Side chains at a minibinder interface

The starting design is a 66-residue minibinder, two helices joined by a loop, that lies against a largely helical face of its target, a Type I restriction modification DNA specificity domain-containing protein.

Target sequence: MITVVHKERQEKSSSDVRLWVYLGSISTKIQYGYTDSAKKQGNVKFLRITDIQEGRVNWSSVPYCDISNSKLVDLRLEENDILIARTGGTMGKSFLVKEISEESVFASYLIRIRLVEKLLSEYVDCFLDSPLYWKLLEKISYGTGQPNVNSTNLSKLLIPLPPLEEQQRMTTKIEMIRRSIRRINFE

Starting binder sequence: MSERKKKLLKRLEELLDEFYMVFSPYEGDFGEGLNSEEGKKKRKEVFKRLEELFEKMVETLKEIEE

This is the structural model for those sequences.
């Protein structure tokens, strides 16, 4: 169920209500990762902020950690999870998980967002790369010189939610251009 | 990469940022009753603008790849 919230009130006629949802209301979880030291060996891959470079992960170079079964069930990464950096020079930057070759968890300086519907993942990923996202993130964050990215503030992030067909048209076109830009830069 | 290609790539990224403006709460006015005739017309106009921006991005990409 998606909760509709009218967040940015405008002095217009009653028909001018915009469809907005809290990120928390379309997520099954918004949670911090596991706190441990990265190791050369362990029972699971241990994905850290530093393992995400220019929107990509080299899974073979991701280190390991040891984690209990109960925490593994809770923190296992799955395809279409979205990760957001809590700290560092990439704070607020998101990453959509698409390929996982080995059982993996994520470190505590990443926040995992799992959406109620996997079809939303690509649309939300596109939104989290937009100038509007950064403006809204700043508004919901407190602190001195940089936004404070935490699970509570992210759950309050407002997402504009157009009809599914519009979401798909937009994401298809954006992803085509993003792939071309990455190919050109990578070559 | 040549300076020409760097300039075109920067232009392409700027066009992509304009394409993202569809997420602006003030653009497209999606709050005007989604099924009303006025709402349908506004959504069509927004998508027309997006198609035009997309075409410009494709043209710029072709110039980069020449």
């Amino acid at each position: 169920m998606i909760t509709v919230v009218h967040k940015e009130r405008q002095e217009k006629s009653s028909s001018d209500v915009r469809l907005w949802v809290y990120l928390g209301s379309i997520s099954t979880k918004i949670q911090y990762g596991y706190t441990d030291s990265a190791k050369k060996q362990g029972n699971v891959k241990f994905l850290r902020i530093t393992d995400i470079q220019e929107g990509r992960v080299n899974w073979s170079s991701v280190p390991y950690c040891d984690i209990s079964n109960s925490k593994l069930v809770d923190l296992r990464l799955e395809e279409n999870d979205i990760l957001i950096a809590r700290t560092g020079g990439t704070m607020g930057k998101s990453f959509l998980v698409k390929e996982i070759s080995e059982e993996s968890v994520f470190a505590s300086y990443l926040i995992r967002i799992r959406l109620v519907e996997k079809l939303l993942s690509e649309y939300v990923d596109c939104f989290l790369d937009s100038p509007l996202y950064w403006k809204l993130l700043e508004k919901i964050s407190y602190g001195t010189g940089q936004p404070n990215v935490n699970s509570t503030n992210l759950s309050k992030l407002l997402i504009p939610l157009p009809p599914l067909e519009e979401q798909q048209r937009m994401t298809t076109k954006i992803e085509m251009i993003r792939r071309s830009i990455r190919r050109i830069n990578f070559e | 990469m040549s300076e020409r290609k760097k300039k075109l790539l920067k232009r392409l990224e700027e066009l992509l940022d304009e394409f993202y403006m569809v997420f602006s709460p003030y653009e497209g006015d999606f709050g005007e009753g989604l099924n009303s005739e006025e709402g349908k017309k506004k959504r069509k106009e927004v998508f027309k603008r997006l198609e035009e921006l997309f075409e410009k991005m494709v043209e710029t990409l072709k110039e980069i790849e020449e």

Both binder helices run along the target helix spanning E166 to I184, making mostly hydrophobic contacts, with salt bridges from binder R43, E51 and E65. All structures and binding changes here are computed, and none has been checked by measurement. Each variant adds one mutation to the working design, the best so far.

Is F to I at position 54 predicted to strengthen or weaken binding? To weaken it. In the binder's second helix, F54 rests on target K173, M176 and I177. The variant cannot be placed reliably, but the smaller, branched isoleucine plausibly covers this patch less well than a ring.

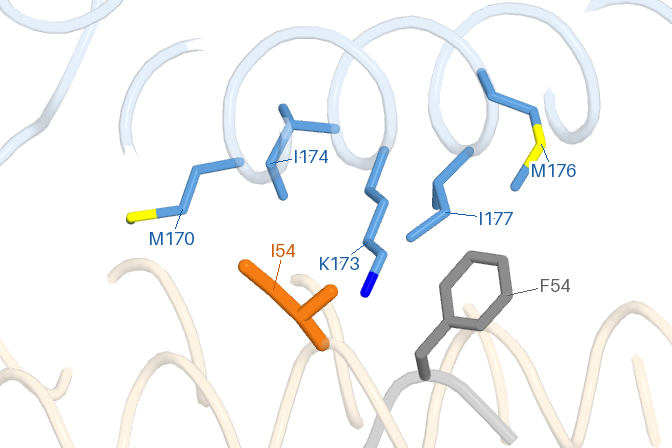
F to I at position 54, with the old side chain gray, the new one orange, and target residues including K173, M176 and I177 blue. Throughout, dashed lines are the polar contacts of just the one model drawn; only those that persist from model to model count as bonds in the text.

Is L to R at position 12 worth making? Probably not; binding is predicted to fall. L12, in the first helix, touches target I181. The variant has no dependable pose, though a charged group would be a poor partner for that hydrocarbon side chain.

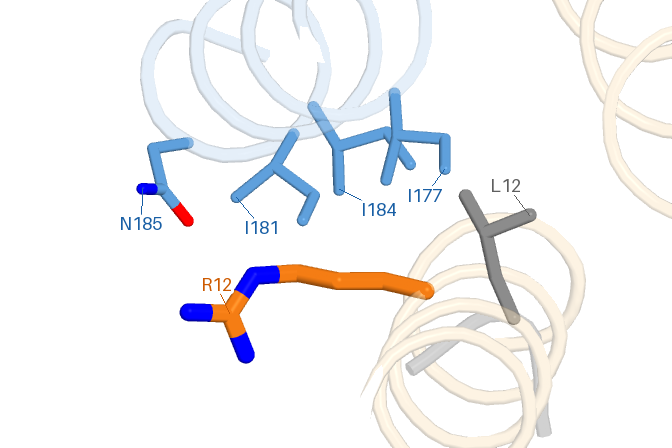
L to R at position 12, near target I177, I181 and I184.

Suppose someone claims that E to W at position 51 makes a better binder. Should we agree? No, it is predicted to bind worse. E51, in the second helix, forms salt bridges with target R169 and K173. Where tryptophan would sit is uncertain, but losing the negative charge is a likely cost.

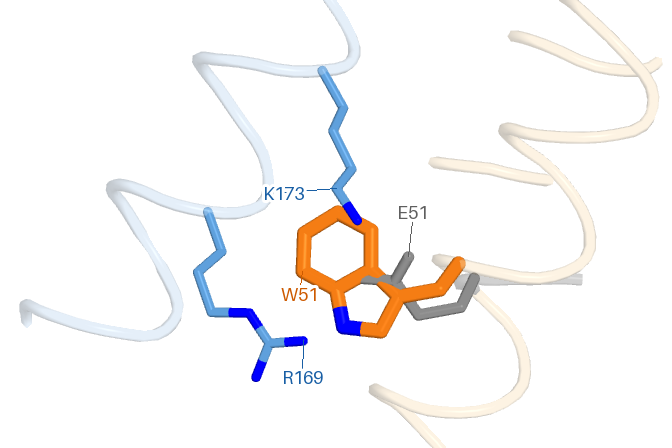
E to W at position 51, overlaid on the earlier pose beside target R169 and K173.

Does G to A at position 31 strengthen or weaken binding? The prediction is weaker binding. This loop glycine has no steady target contact, and the variant has no reliable pose, so contacts offer no explanation. The loop may need a backbone shape that glycine adopts most easily.

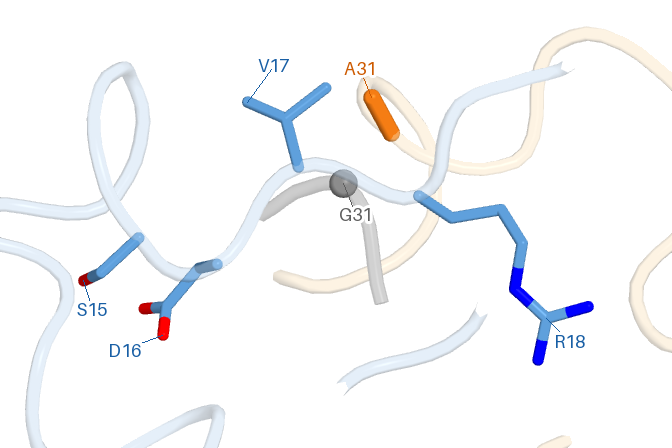
G to A at position 31, near target D16, V17 and R18.

Would G to F at position 31 pay off? Probably not; a loss of binding is expected. A large ring replaces a residue with no lasting contact, and the complex cannot be modelled with confidence. With alanine also disfavored, the loss of glycine may matter more than the size of its replacement.

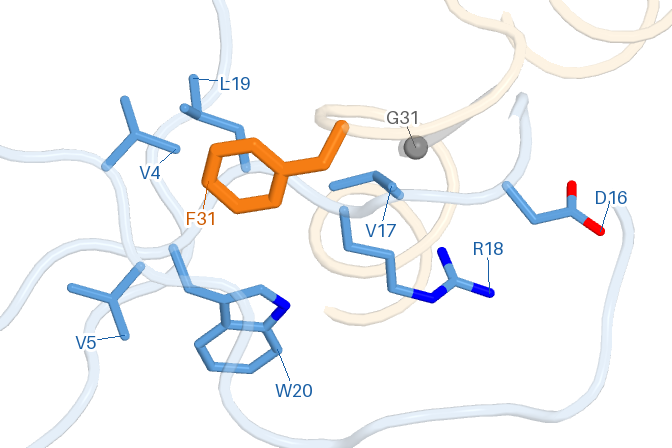
G to F at position 31, overlaid on the earlier pose near target V5, R18 and W20.

Would you agree that E to P at position 32 improves the binder? Yes, it is predicted to bind better. Loop residue E32 has no steady partner, and proline only grazes target R18 and L19. Elsewhere, binder M21 gains target P131 and L132, and binder Y26 gains target L19, while binder F23 loses target Y123. Proline's rigid backbone may help position these other residues. The mutation joins the working design.

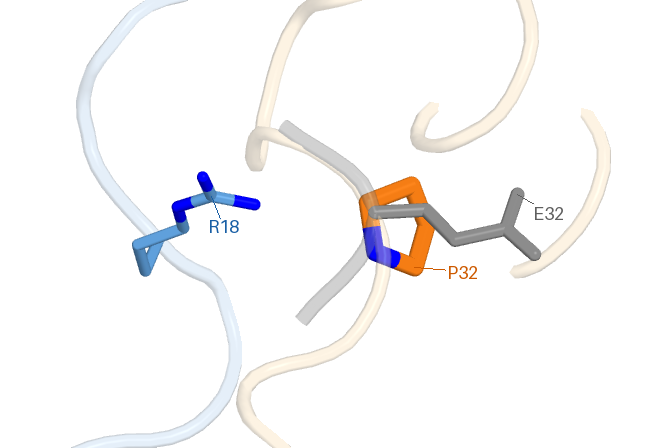
E to P at position 32 near target R18, with the old binder overlaid on the new pose.

Will F to N at position 30 tighten or loosen binding? Neither; predicted binding stays about the same. From the loop, F30 lies against target R18, Y22 and L158, whereas asparagine just brushes R18. The ring's contacts seem dispensable, but with nothing gained, F30 stays.

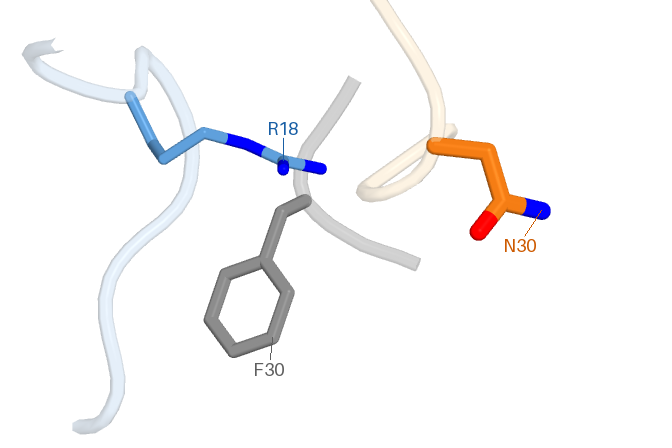
F to N at position 30 near target R18, with the old binder overlaid on the new pose.

Is there a case for P to Y at position 32? Probably not; predicted binding drops. Proline's light touch on target R18 and L19 gives way to no steady contact, and binder M21, Y26 and F30 lose target L132, L19 and Y22, respectively. This fits the idea that proline helps by shaping the loop.

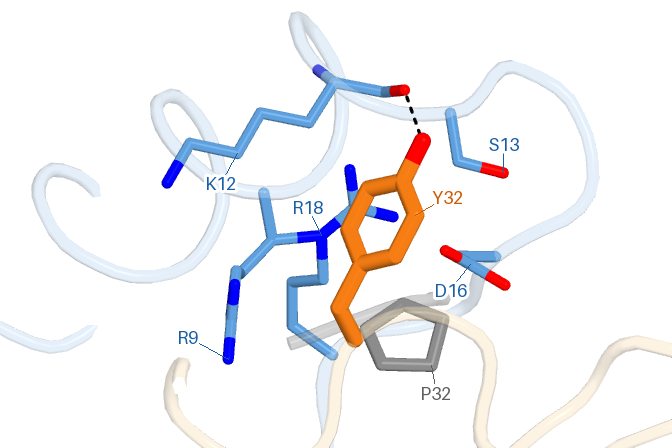
P to Y at position 32, near target R9, D16 and R18.

Is it fair to call F to Y at position 54 an improvement? No, computed binding is about equal. Tyrosine keeps target K173 and I177 but loses M176. Set beside the isoleucine variant, this suggests that the aromatic ring matters and a hydroxyl adds little. F54 is retained.

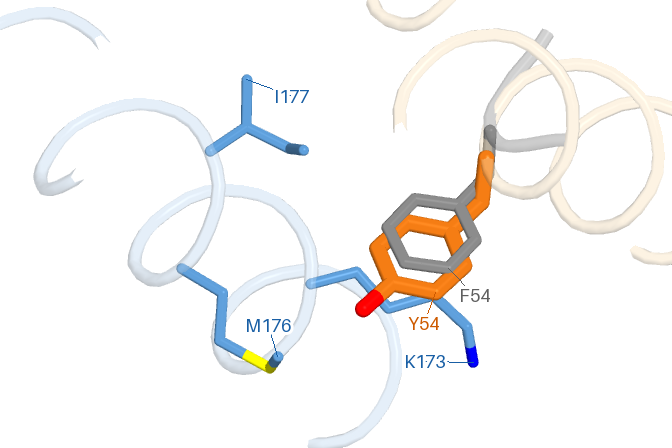
F to Y at position 54, beside target K173, M176 and I177.

Which way does D to V at position 17 move binding? Sharply down, in the prediction. D17, in the first helix, leans on target P131, and the variant has no trustworthy pose. That contact hardly explains so large a loss, though valine's branching may suit the helix poorly.

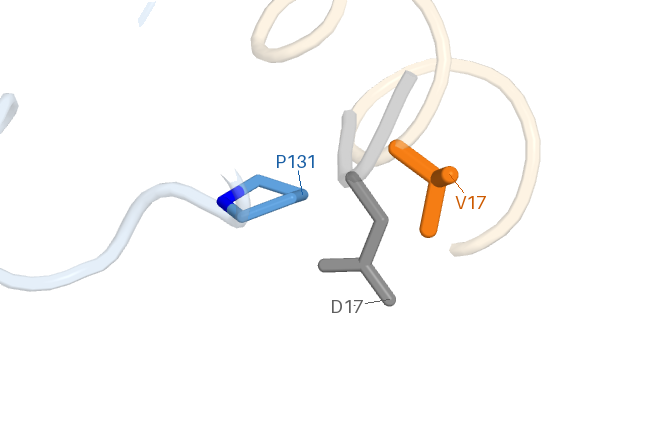
D to V at position 17, beside target P131.

Should we take Y to S at position 20? Probably not; a large fall in binding is predicted. From the first helix, Y20 lies against target C126, S130, P131 and I174 and hydrogen bonds to R178. The variant's placement is uncertain, but serine, despite its hydroxyl, is presumably too short for either job.

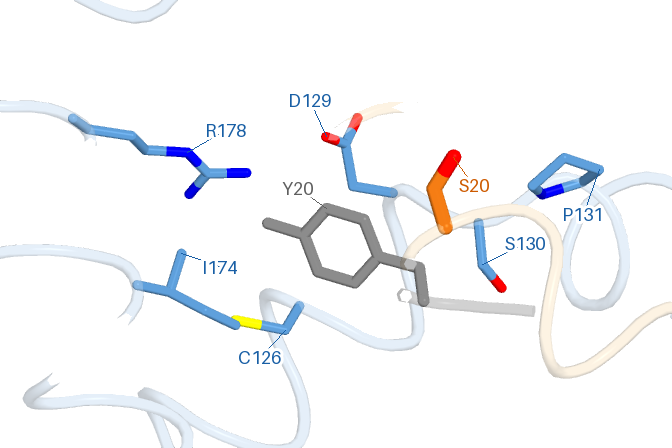
Y to S at position 20, among target C126, S130, P131, I174 and R178.

Say that F to Y at position 23 gives a better binder. Agree or disagree? Agree; predicted binding improves. Near the end of the first helix, F23 contacts target W20, P160 and M170. Tyrosine keeps P160 and M170 and trades W20 for L19 and P162. No hydrogen bond appears, so the benefit may come from how the ring sits. Y23 is carried forward with P32.

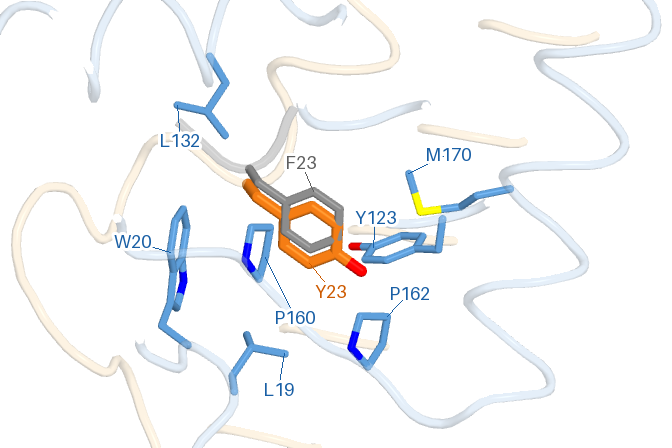
F to Y at position 23, among target L19, W20, P160, P162 and M170.

Does G to S at position 31 help or hurt binding? It is predicted to hurt a great deal. In the working design, the backbone of G31 now hydrogen bonds to target R18, which serine merely skims. Binder F30 also loses a backbone hydrogen bond with target W20. As with alanine and phenylalanine, a side chain here probably distorts the loop.

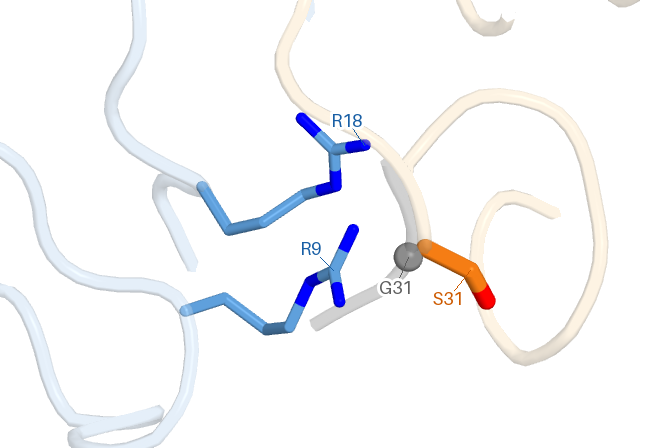
G to S at position 31 near target R9 and R18, with the old binder overlaid on the new pose.

Is I to V at position 64 worthwhile? Not for binding; little change is expected. At the end of the second helix, either residue touches target I184, so the smaller hydrophobic side chain apparently suffices. The working design keeps I64.

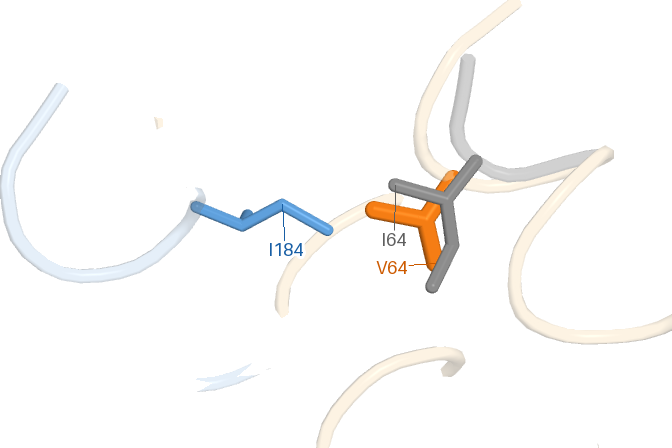
I to V at position 64, beside target I184.

Would you back the claim that M to I at position 21 improves binding? You should not; predicted binding is far worse. M21 reaches from the first helix to target P131 and L132, while isoleucine holds no steady contact. The binder shifts, and its Y23 loses target L19 and P160. Methionine's length and flexibility seem to supply something that hydrophobicity alone cannot.

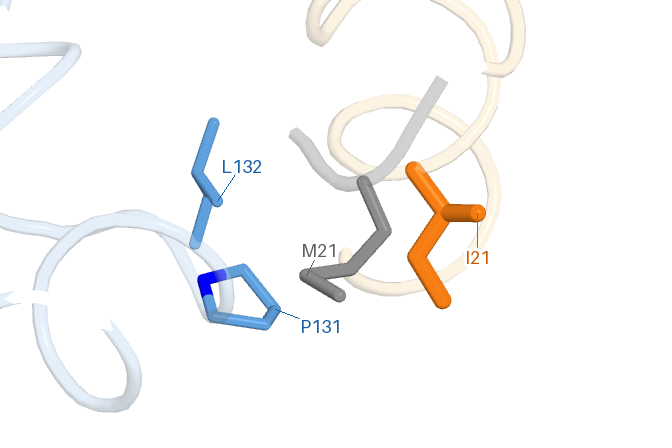
M to I at position 21, near target P131 and L132.

Does F to S at position 19 raise or lower affinity? Neither; the computed result is much the same. F19, in the first helix, covers target M170, K173 and I174, and serine scarcely reaches M170 and I174. Binder F54 picks up target I174, which may compensate. F19 remains in place.

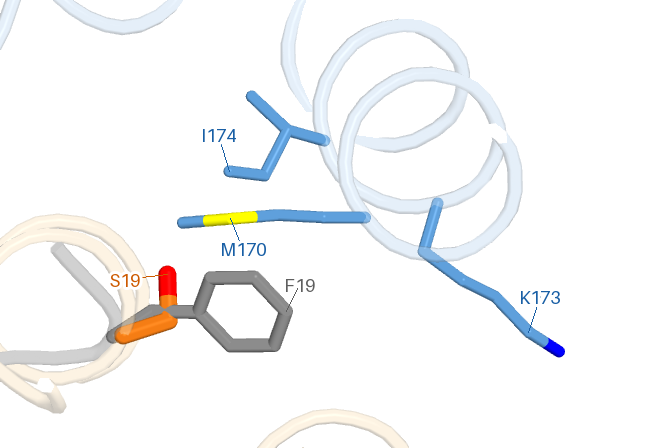
F to S at position 19, beside target M170, K173 and I174.

Is S to F at position 24 worth making? Probably, yes; a large gain in binding is predicted. At the end of the first helix, serine makes only glancing contact with target L132. Phenylalanine settles among target Y123, C126, F127, S130 and P160, and its backbone hydrogen bonds to R18. The pose shifts, with binder Y23 leaving target L19 and P160 for R18. Filling this largely hydrophobic pocket probably drives the gain, though the rearrangement may contribute. F24 enters the working design.

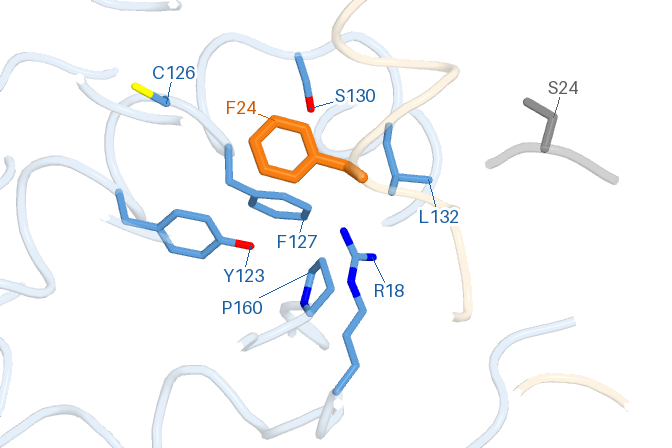
S to F at position 24 among target R18, Y123, C126, F127 and P160, with the old binder overlaid on the new pose.

Can we say that E to M at position 65 makes a better binder? No, predicted binding is about equal. At the tip of the second helix, E65 forms a salt bridge with target R183, which methionine only brushes. That charge pair seems to contribute little, and E65 is left as it is.

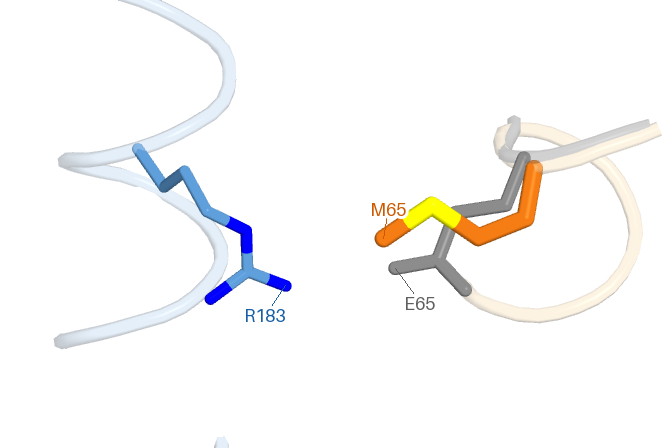
E to M at position 65, beside target R183.

The best design overall carries E to P at position 32, F to Y at position 23 and S to F at position 24. Its interface is modelled with confidence, and it is predicted to bind far better than the start.

Final binder sequence: MSERKKKLLKRLEELLDEFYMVYFPYEGDFGPGLNSEEGKKKRKEVFKRLEELFEKMVETLKEIEE

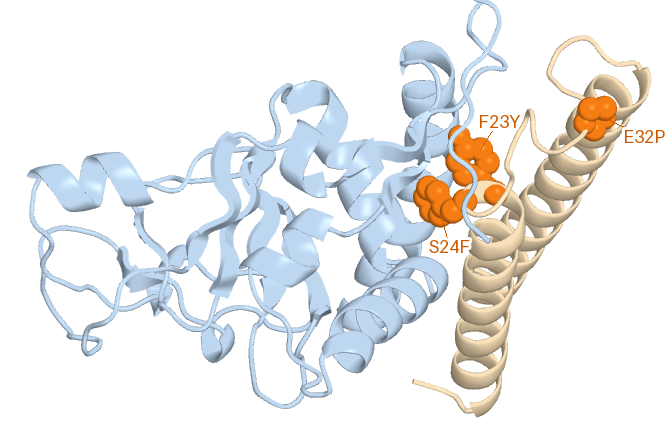
The whole final complex, with the target pale blue, the binder pale orange, and side chains that differ from the start as orange spheres.

So what does this target want from a binder? The predictions favor large side chains toward the end of the first helix: phenylalanine at 24 for the target's pocket around Y123 and F127, tyrosine at 20 against target S130, P131 and I174, methionine at 21 on target P131 and L132, and tyrosine at 23, which in the final pose hydrogen bonds to target E166. Along the target's long helix, they favor leucine at binder position 12, an aromatic ring at 54 and a negative charge at 51, facing target K173. In the binder's loop they favor glycine at 31 and proline at 32, probably for backbone shape.

The predictions argue against adding a side chain at 31, putting arginine at 12, shrinking the ring at 20, placing bulky aromatics at 32 or 51, or using valine at 17 or isoleucine at 21 or 54. Binder positions 19, 30, 64 and 65 each tolerate the mutation tried, so a contact in the model does not always mean that predicted binding depends on it.